A minibinder for the CoA-binding domain of Candidatus Aminicenantes

The starting design is a 78-residue helical minibinder that lays its first helix against a CoA-binding domain from Candidatus Aminicenantes.

Target: MNGARNKINEFLNEKEIAVVGASRNPAKYGNIVFKKLKSAGYLVYPVNPRADLVDGQRAYPDLASLPETVRAAVVVVPPEISEKIAAQAVAAGFRYIWFQPGAESETAISLLEAAGISVIHGTCLLVRVSP

Starting design: SEEEELLLRVASGMMGMKFGDPEKQARRVAREMKRAGFSEKEAREMLEKALRIIEEIAPEFADENKIRKVIKAFREVQ

Computed backbone of the complex, before any changes:
Amino acid sequence: MNGARNKINEFLNEKEIAVVGASRNPAKYGNIVFKKLKSAGYLVYPVNPRADLVDGQRAYPDLASLPETVRAAVVVVPPEISEKIAAQAVAAGFRYIWFQPGAESETAISLLEAAGISVIHGTCLLVRVSP
Amino acid sequence: SEEEELLLRVASGMMGMKFGDPEKQARRVAREMKRAGFSEKEAREMLEKALRIIEEIAPEFADENKIRKVIKAFREVQ
């Protein structure tokens, strides 16, 4: 319980957060997460290989294309895609990965944990971030 | 409190039923409540509270059918 809150707090202390699965569609889960983090004051980097722009902002095709200062990502994609994201996160040296409920993959979580990356899962960012 | 944390995890899991396999996610939520010692009546009350939280913070995810799916899973899980 306390350890899970510490991971959540550490993640939310990062100034720059990538959102994997952000899209142009404002009704999509990833777009809702993206907008919530922006309104809370984070520098937010949308990651979507199929979109050039998200909410008027340049989207990045993968984690490797992000500035090296971006060390935290929230993942809002289906589990099979989450496995690919986990491999990218290890290769790019990410420090924190938060899988939204429904995006979890045991394989992805195990890969990240074996690499020493802090993983948050089982809780939704939308209920944890203050307005 | 431990109950407040469970409520947030239940609400989180209900929101997550939008991705992947919603029945798998429903079973995870049901197991958490059963492991916490909830009766079916108490689980339904918790799910209703969680739905109200979802309605307030992310109404796009509010769906009463999620309660029925989780209760069905609650009856089935050990």

Along that helix, binder E5 pairs with target R5 and R128, while L8, S12 and M15 follow the target stretch from T123 to R128. Binder F19 rests against target Y29, V76 and G102. Elsewhere, binder R28 reaches target E104, I57 meets target L126 and V127, and E60 and F61 lie by target I32.

All structures, and all judgments of whether a change helps, hurts or preserves binding, are computed rather than measured. Each trial modifies the best design so far, called the reference, and is compared with it. Substitutions always refer to the binder.

Trial 1, E5D/I57T, is predicted to bind worse. The variant has no reliable placement, so its contacts are unknown. Aspartate may be too short for the salt bridges with target R5 and R128, and threonine offers less nonpolar surface to target L126 and V127.

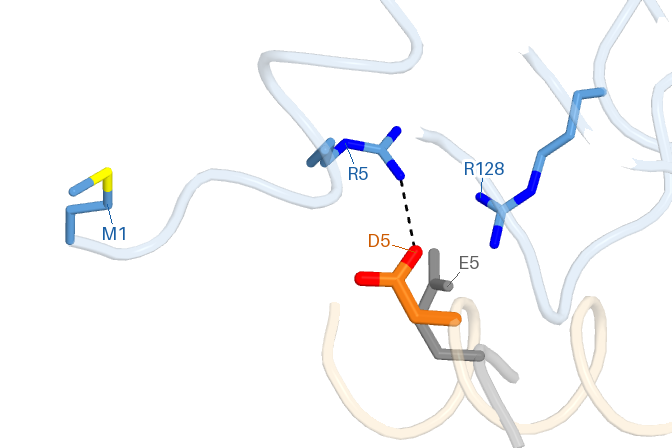
E5D near target M1, R5 and R128, with the old side chain gray, the new one orange and target residues blue. The close-ups each come from a single predicted structure, whose polar contacts are dashed; a bond that most other predictions lack is treated as absent in the text.

In trial 2, R28K/K49E is predicted to be tolerated, and the reference stays. Lysine keeps the positive charge and the salt bridge to target E104. Position 49, in the third helix, has no lasting target contact with either charge.

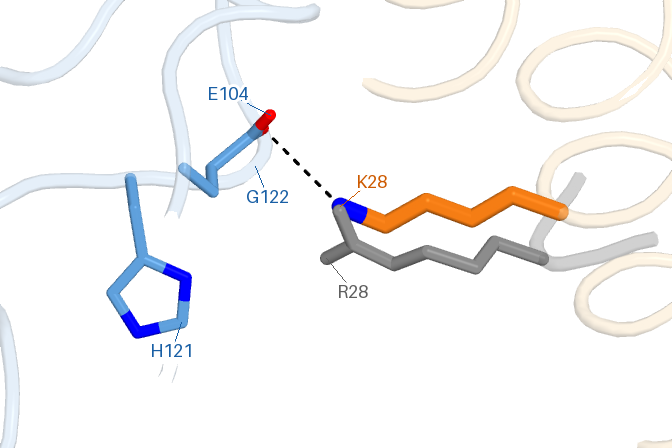
R28K beside target E104, H121 and G122.

Trial 3, E5Q/A58L, has much lower predicted affinity, and its docking is uncertain. Glutamine has glutamate's length but lacks the charge that attracts the target arginines. Binder A58, a loop residue, only grazes target L126, and leucine might crowd that spot.

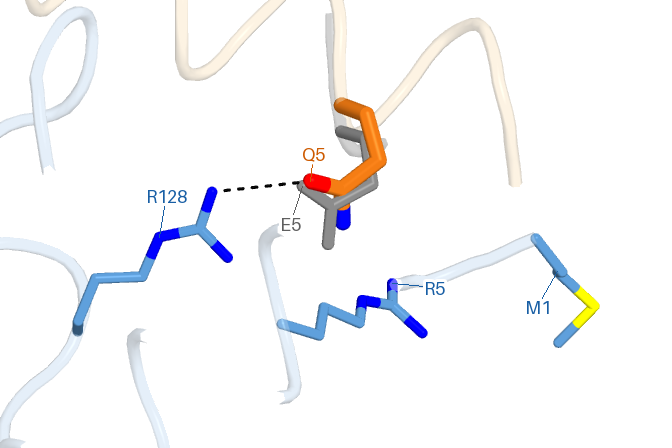
E5Q with target M1, R5 and R128.

E5R/S12A, in trial 4, is predicted to be very damaging. No dependable complex emerges. Arginine would face two target residues of like charge, while alanine lacks the hydroxyl with which S12 can hydrogen-bond to target T123 and the C124 backbone. Either could explain the drop.

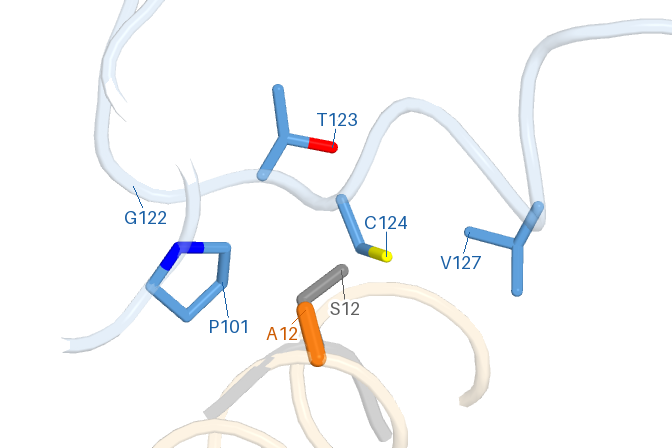
S12A among target P101, G122, T123, C124 and V127.

Trial 5, E60D/F61W, is about level with the reference by the score and is not kept. In this binder loop, tryptophan still lies against target Y29 and I32, but the shorter aspartate leaves I32. Binder M15 also loses target L126, with no evident net cost.

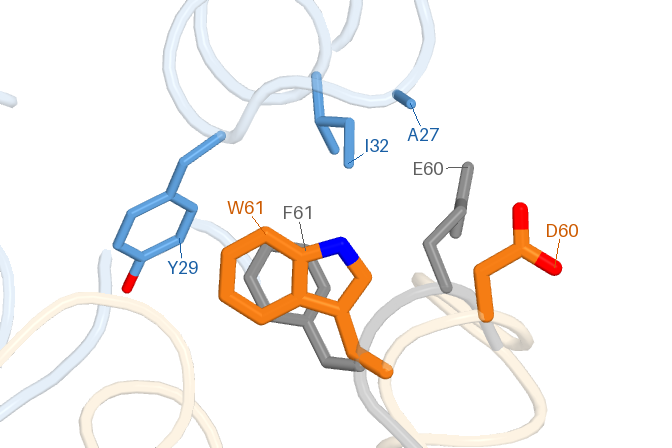
F61W and E60D near target A27, Y29 and I32.

For trial 6, E5D/G20A, predicted affinity is far lower, and the binder cannot be placed with confidence. The shortened acid may again miss the target arginines. G20 has no steady target contact, but alanine could restrict the binder loop just after the first helix.

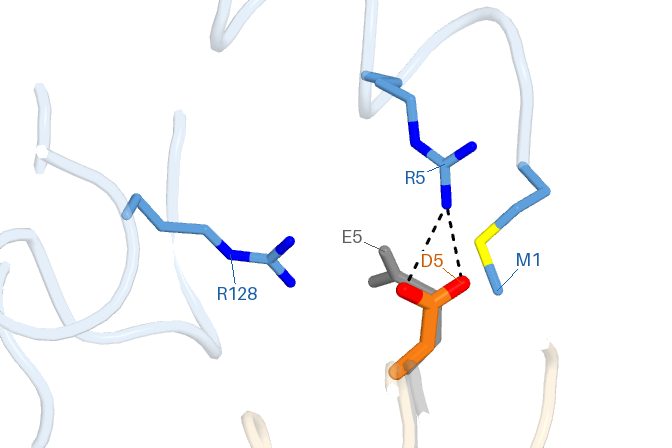
E5D alongside target M1, R5 and R128.

Trial 7, G16N/F19A, is predicted to destabilize the complex greatly, and its geometry is unresolved. Alanine removes the ring that covers target Y29, V76 and G102. Asparagine adds bulk where binder G16 just brushes target P101.

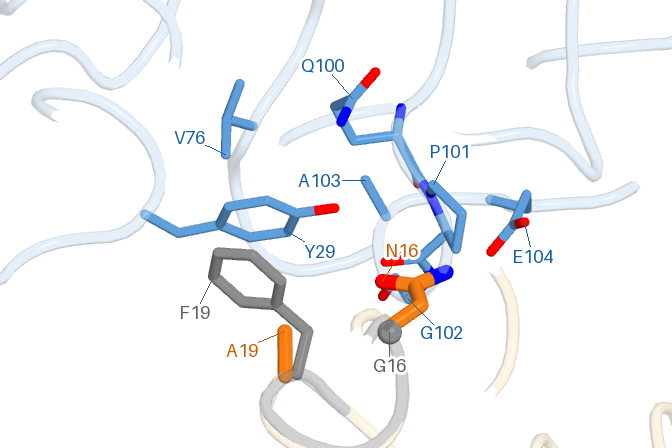
F19A and G16N, overlaid on the earlier design's pose, with target Y29, V76 and Q100 through E104.

In trial 8, E5T/F19W is predicted to bind much worse. There is no trustworthy arrangement to inspect. Threonine cannot form the salt bridges of E5, and tryptophan may be too large for the site F19 occupies, although this pair cannot show whether a bigger ring is harmful by itself.

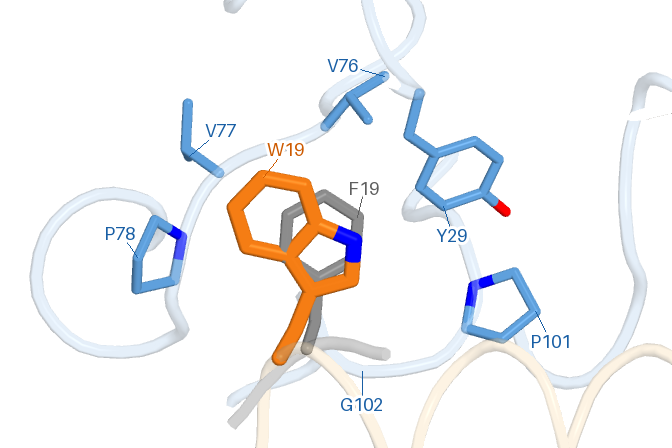
F19W among target Y29, V76, V77, P78, P101 and G102.

Trial 9, R28V/E60R, leaves predicted affinity about unchanged, so the reference stands. Valine gives up the salt bridge to target E104, and the new arginine leaves target I32 to skim P26 and A27. Both original contacts seem dispensable here.

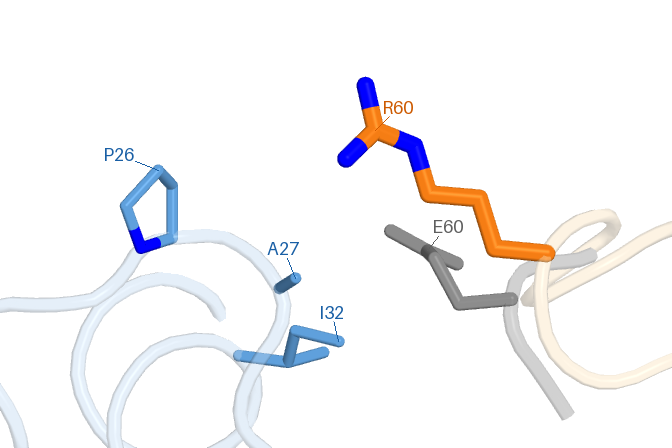
E60R near target P26, A27 and I32.

Trial 10, E5G/L8E, is inferior by the score and yields no clear binding mode. Glycine removes the acid facing the target arginines and may loosen the helix. Glutamate puts a charge where leucine covers target V127 and R128, probably a poor match for the valine.

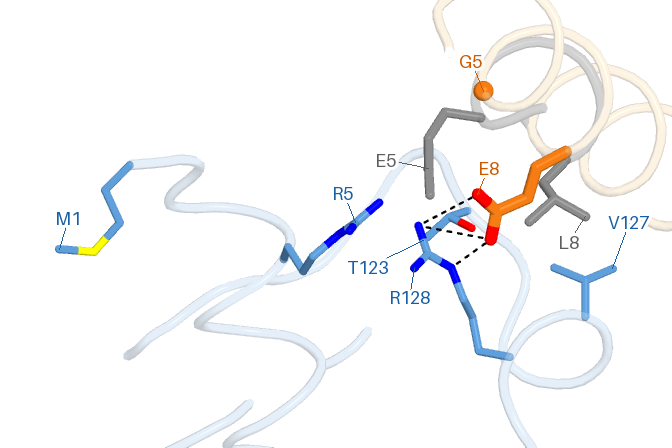
L8E and E5G with target M1, R5, T123, V127 and R128.

Trial 11, G20N/F61L, is predicted to be advantageous and becomes the reference. Asparagine sits against target G102 and hydrogen-bonds to its backbone, giving an idle loop position a partner. Leucine keeps the contacts with target Y29 and I32, so that patch does not appear to need a ring. Binder R9 also gains a hydrogen bond to the backbone of target G122. Either substitution, or both, could be responsible.

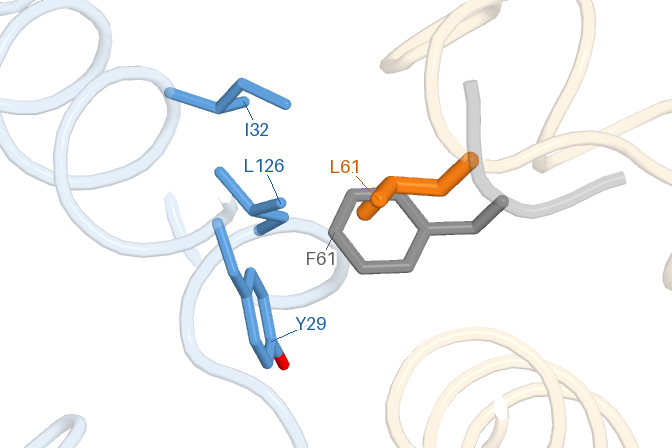
F61L beside target Y29, I32 and L126.

In trial 12, E5D/L61F is predicted to destabilize the complex severely, leaving the binder's position in doubt. Phenylalanine has already fitted against target Y29 and I32 in the starting design, so suspicion falls more on the shortened acid facing target R5 and R128.

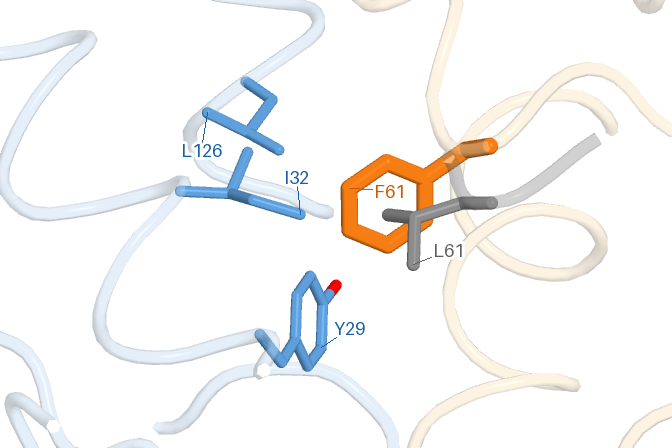
L61F with target Y29, I32 and L126.

Trial 13, M15F/F19N, is far inferior by the score, with no credible docked structure. A rigid ring replaces the flexible methionine lying on target C124 and L126. A small polar amide replaces F19, which in this reference touches target Y29, V76, V77, P78, G102 and A103. Both could spoil a close nonpolar fit.

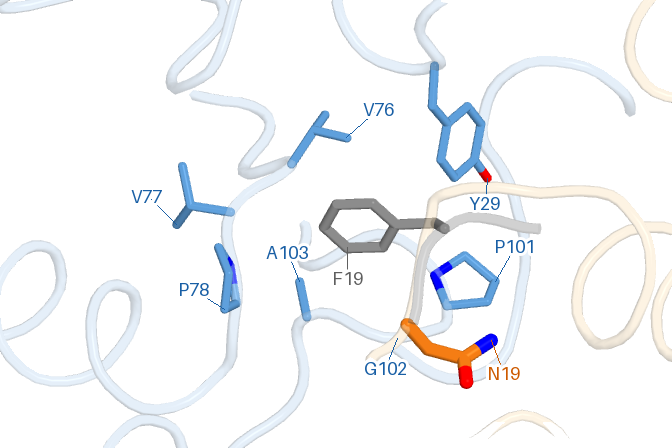
F19N, overlaid on the earlier design's pose, with target Y29, V76 through P78 and P101 through A103.

Trial 14, R9Y/K66T, is predicted to bind much better and is carried forward as the reference. Tyrosine lies against target G122, replacing the arginine's hydrogen bond to that backbone. Glycine has no side chain, so it may offer a flat surface for the ring. Position 66, in the fourth helix, makes no steady target contact before or after, which makes Y9 the likelier contributor without isolating it. Binder L8 loses target R128, and S12 loses its hydrogen bond to target T123, so the contacts explain the size of the gain only partly.

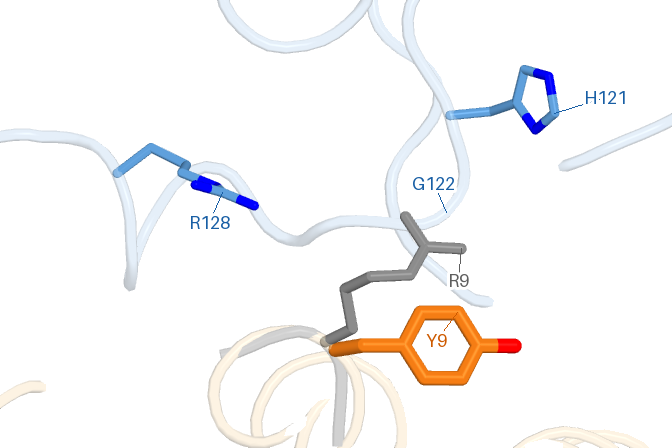
R9Y near target H121, G122 and R128.

With M15N/L61F, trial 15, predicted affinity falls sharply and the model settles on no convincing fit. Asparagine is shorter and more polar than methionine and probably covers target C124 and L126 poorly. The ring restored at position 61 may add to the loss.

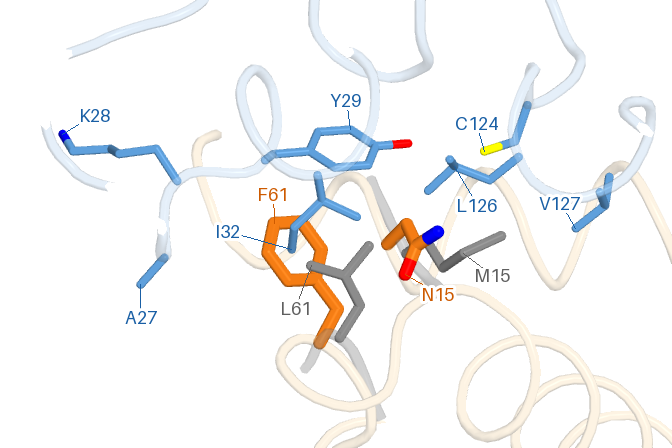
L61F and M15N with target A27, K28, Y29, I32, C124, L126 and V127.

Trial 16, G16Y/F19S, is predicted to be highly damaging, and the interface cannot be read reliably. Serine removes the large nonpolar group at position 19. Tyrosine supplies a ring one helical turn earlier, but glycine there already skims target Y29 and P101, so there may be little room.

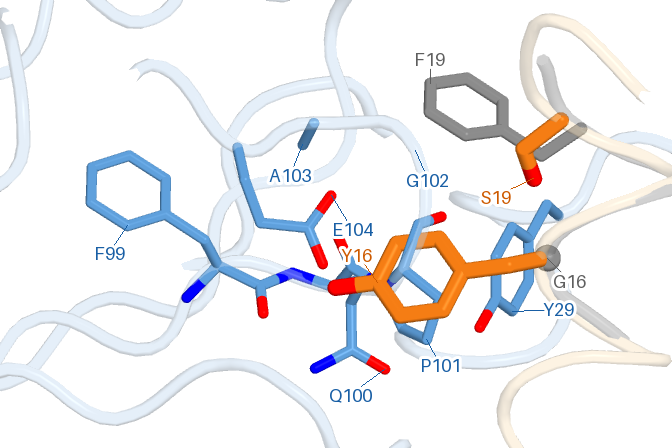
F19S and G16Y, overlaid on the earlier design's pose, with target Y29 and F99 through E104.

In trial 17, R28K/L61F is predicted to bind worse. Lysine makes only slight contact with target E104, where arginine forms a salt bridge. Phenylalanine still meets target Y29 and I32, but binder M15 loses target L126. The ring might disturb the packing nearby, although the starting design accommodates both it and that contact.

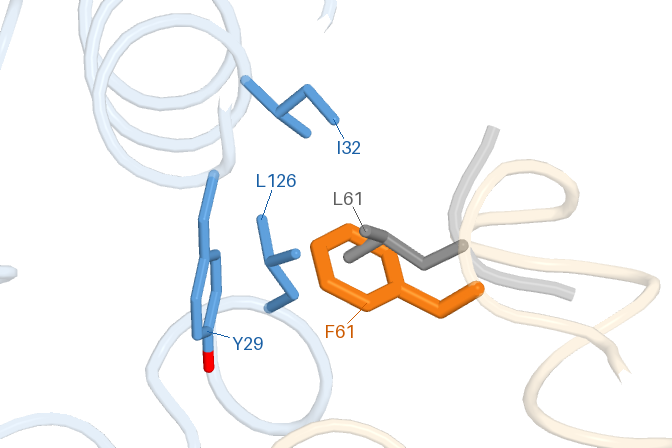
L61F next to target Y29, I32 and L126.

Trial 18, R28K/E56K, is predicted to be tolerated and leaves the reference in place. Lysine 28 again only brushes target E104, and position 56, in the third helix, has no steady target contact either way. Since R28K appears harmless here, L61F is the more probable cause of the decline in trial 17.

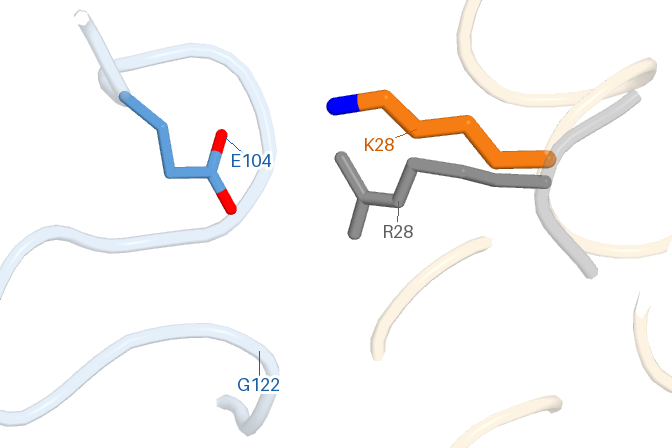
R28K with target E104 and G122.

The best design overall comes from trial 14 and carries R9Y/G20N/F61L/K66T. It is predicted to bind much better than the start, with a confidently modelled interface.

Final design: SEEEELLLYVASGMMGMKFNDPEKQARRVAREMKRAGFSEKEAREMLEKALRIIEEIAPELADENTIRKVIKAFREVQ

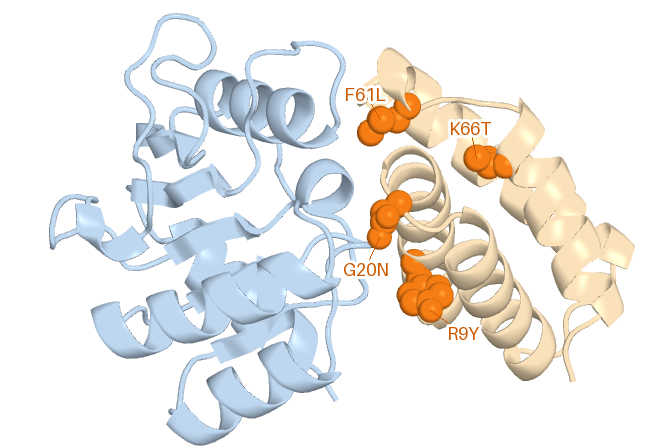
The final complex, with the target pale blue, the binder pale orange and side chains that differ from the start as orange spheres.

For this target, the predictions favor an interface carried by the binder's first helix, though paired substitutions make each assignment an inference. They favor glutamate at position 5 for target R5 and R128, phenylalanine at 19 for the patch around target Y29, V76 and G102, and methionine at 15 for target C124 and L126. Every variant replacing one of these fares worse. Between them, the preferred design keeps leucine at 8 against target V127, serine at 12 bonding to the target C124 backbone, and glycine at 16 where space looks tight.

The predictions also favor tyrosine at 9 over target G122, asparagine at 20 for the target G102 backbone, and nonpolar side chains at 57 and 61, with leucine probably preferable to phenylalanine against target Y29 and I32. Positions 28, 49, 56 and 60 appear permissive. The changes to avoid are shortening, neutralizing or reversing the charged side chain at 5, putting small or polar residues in the nonpolar contacts, and adding bulk where the first helix already lies close to the target.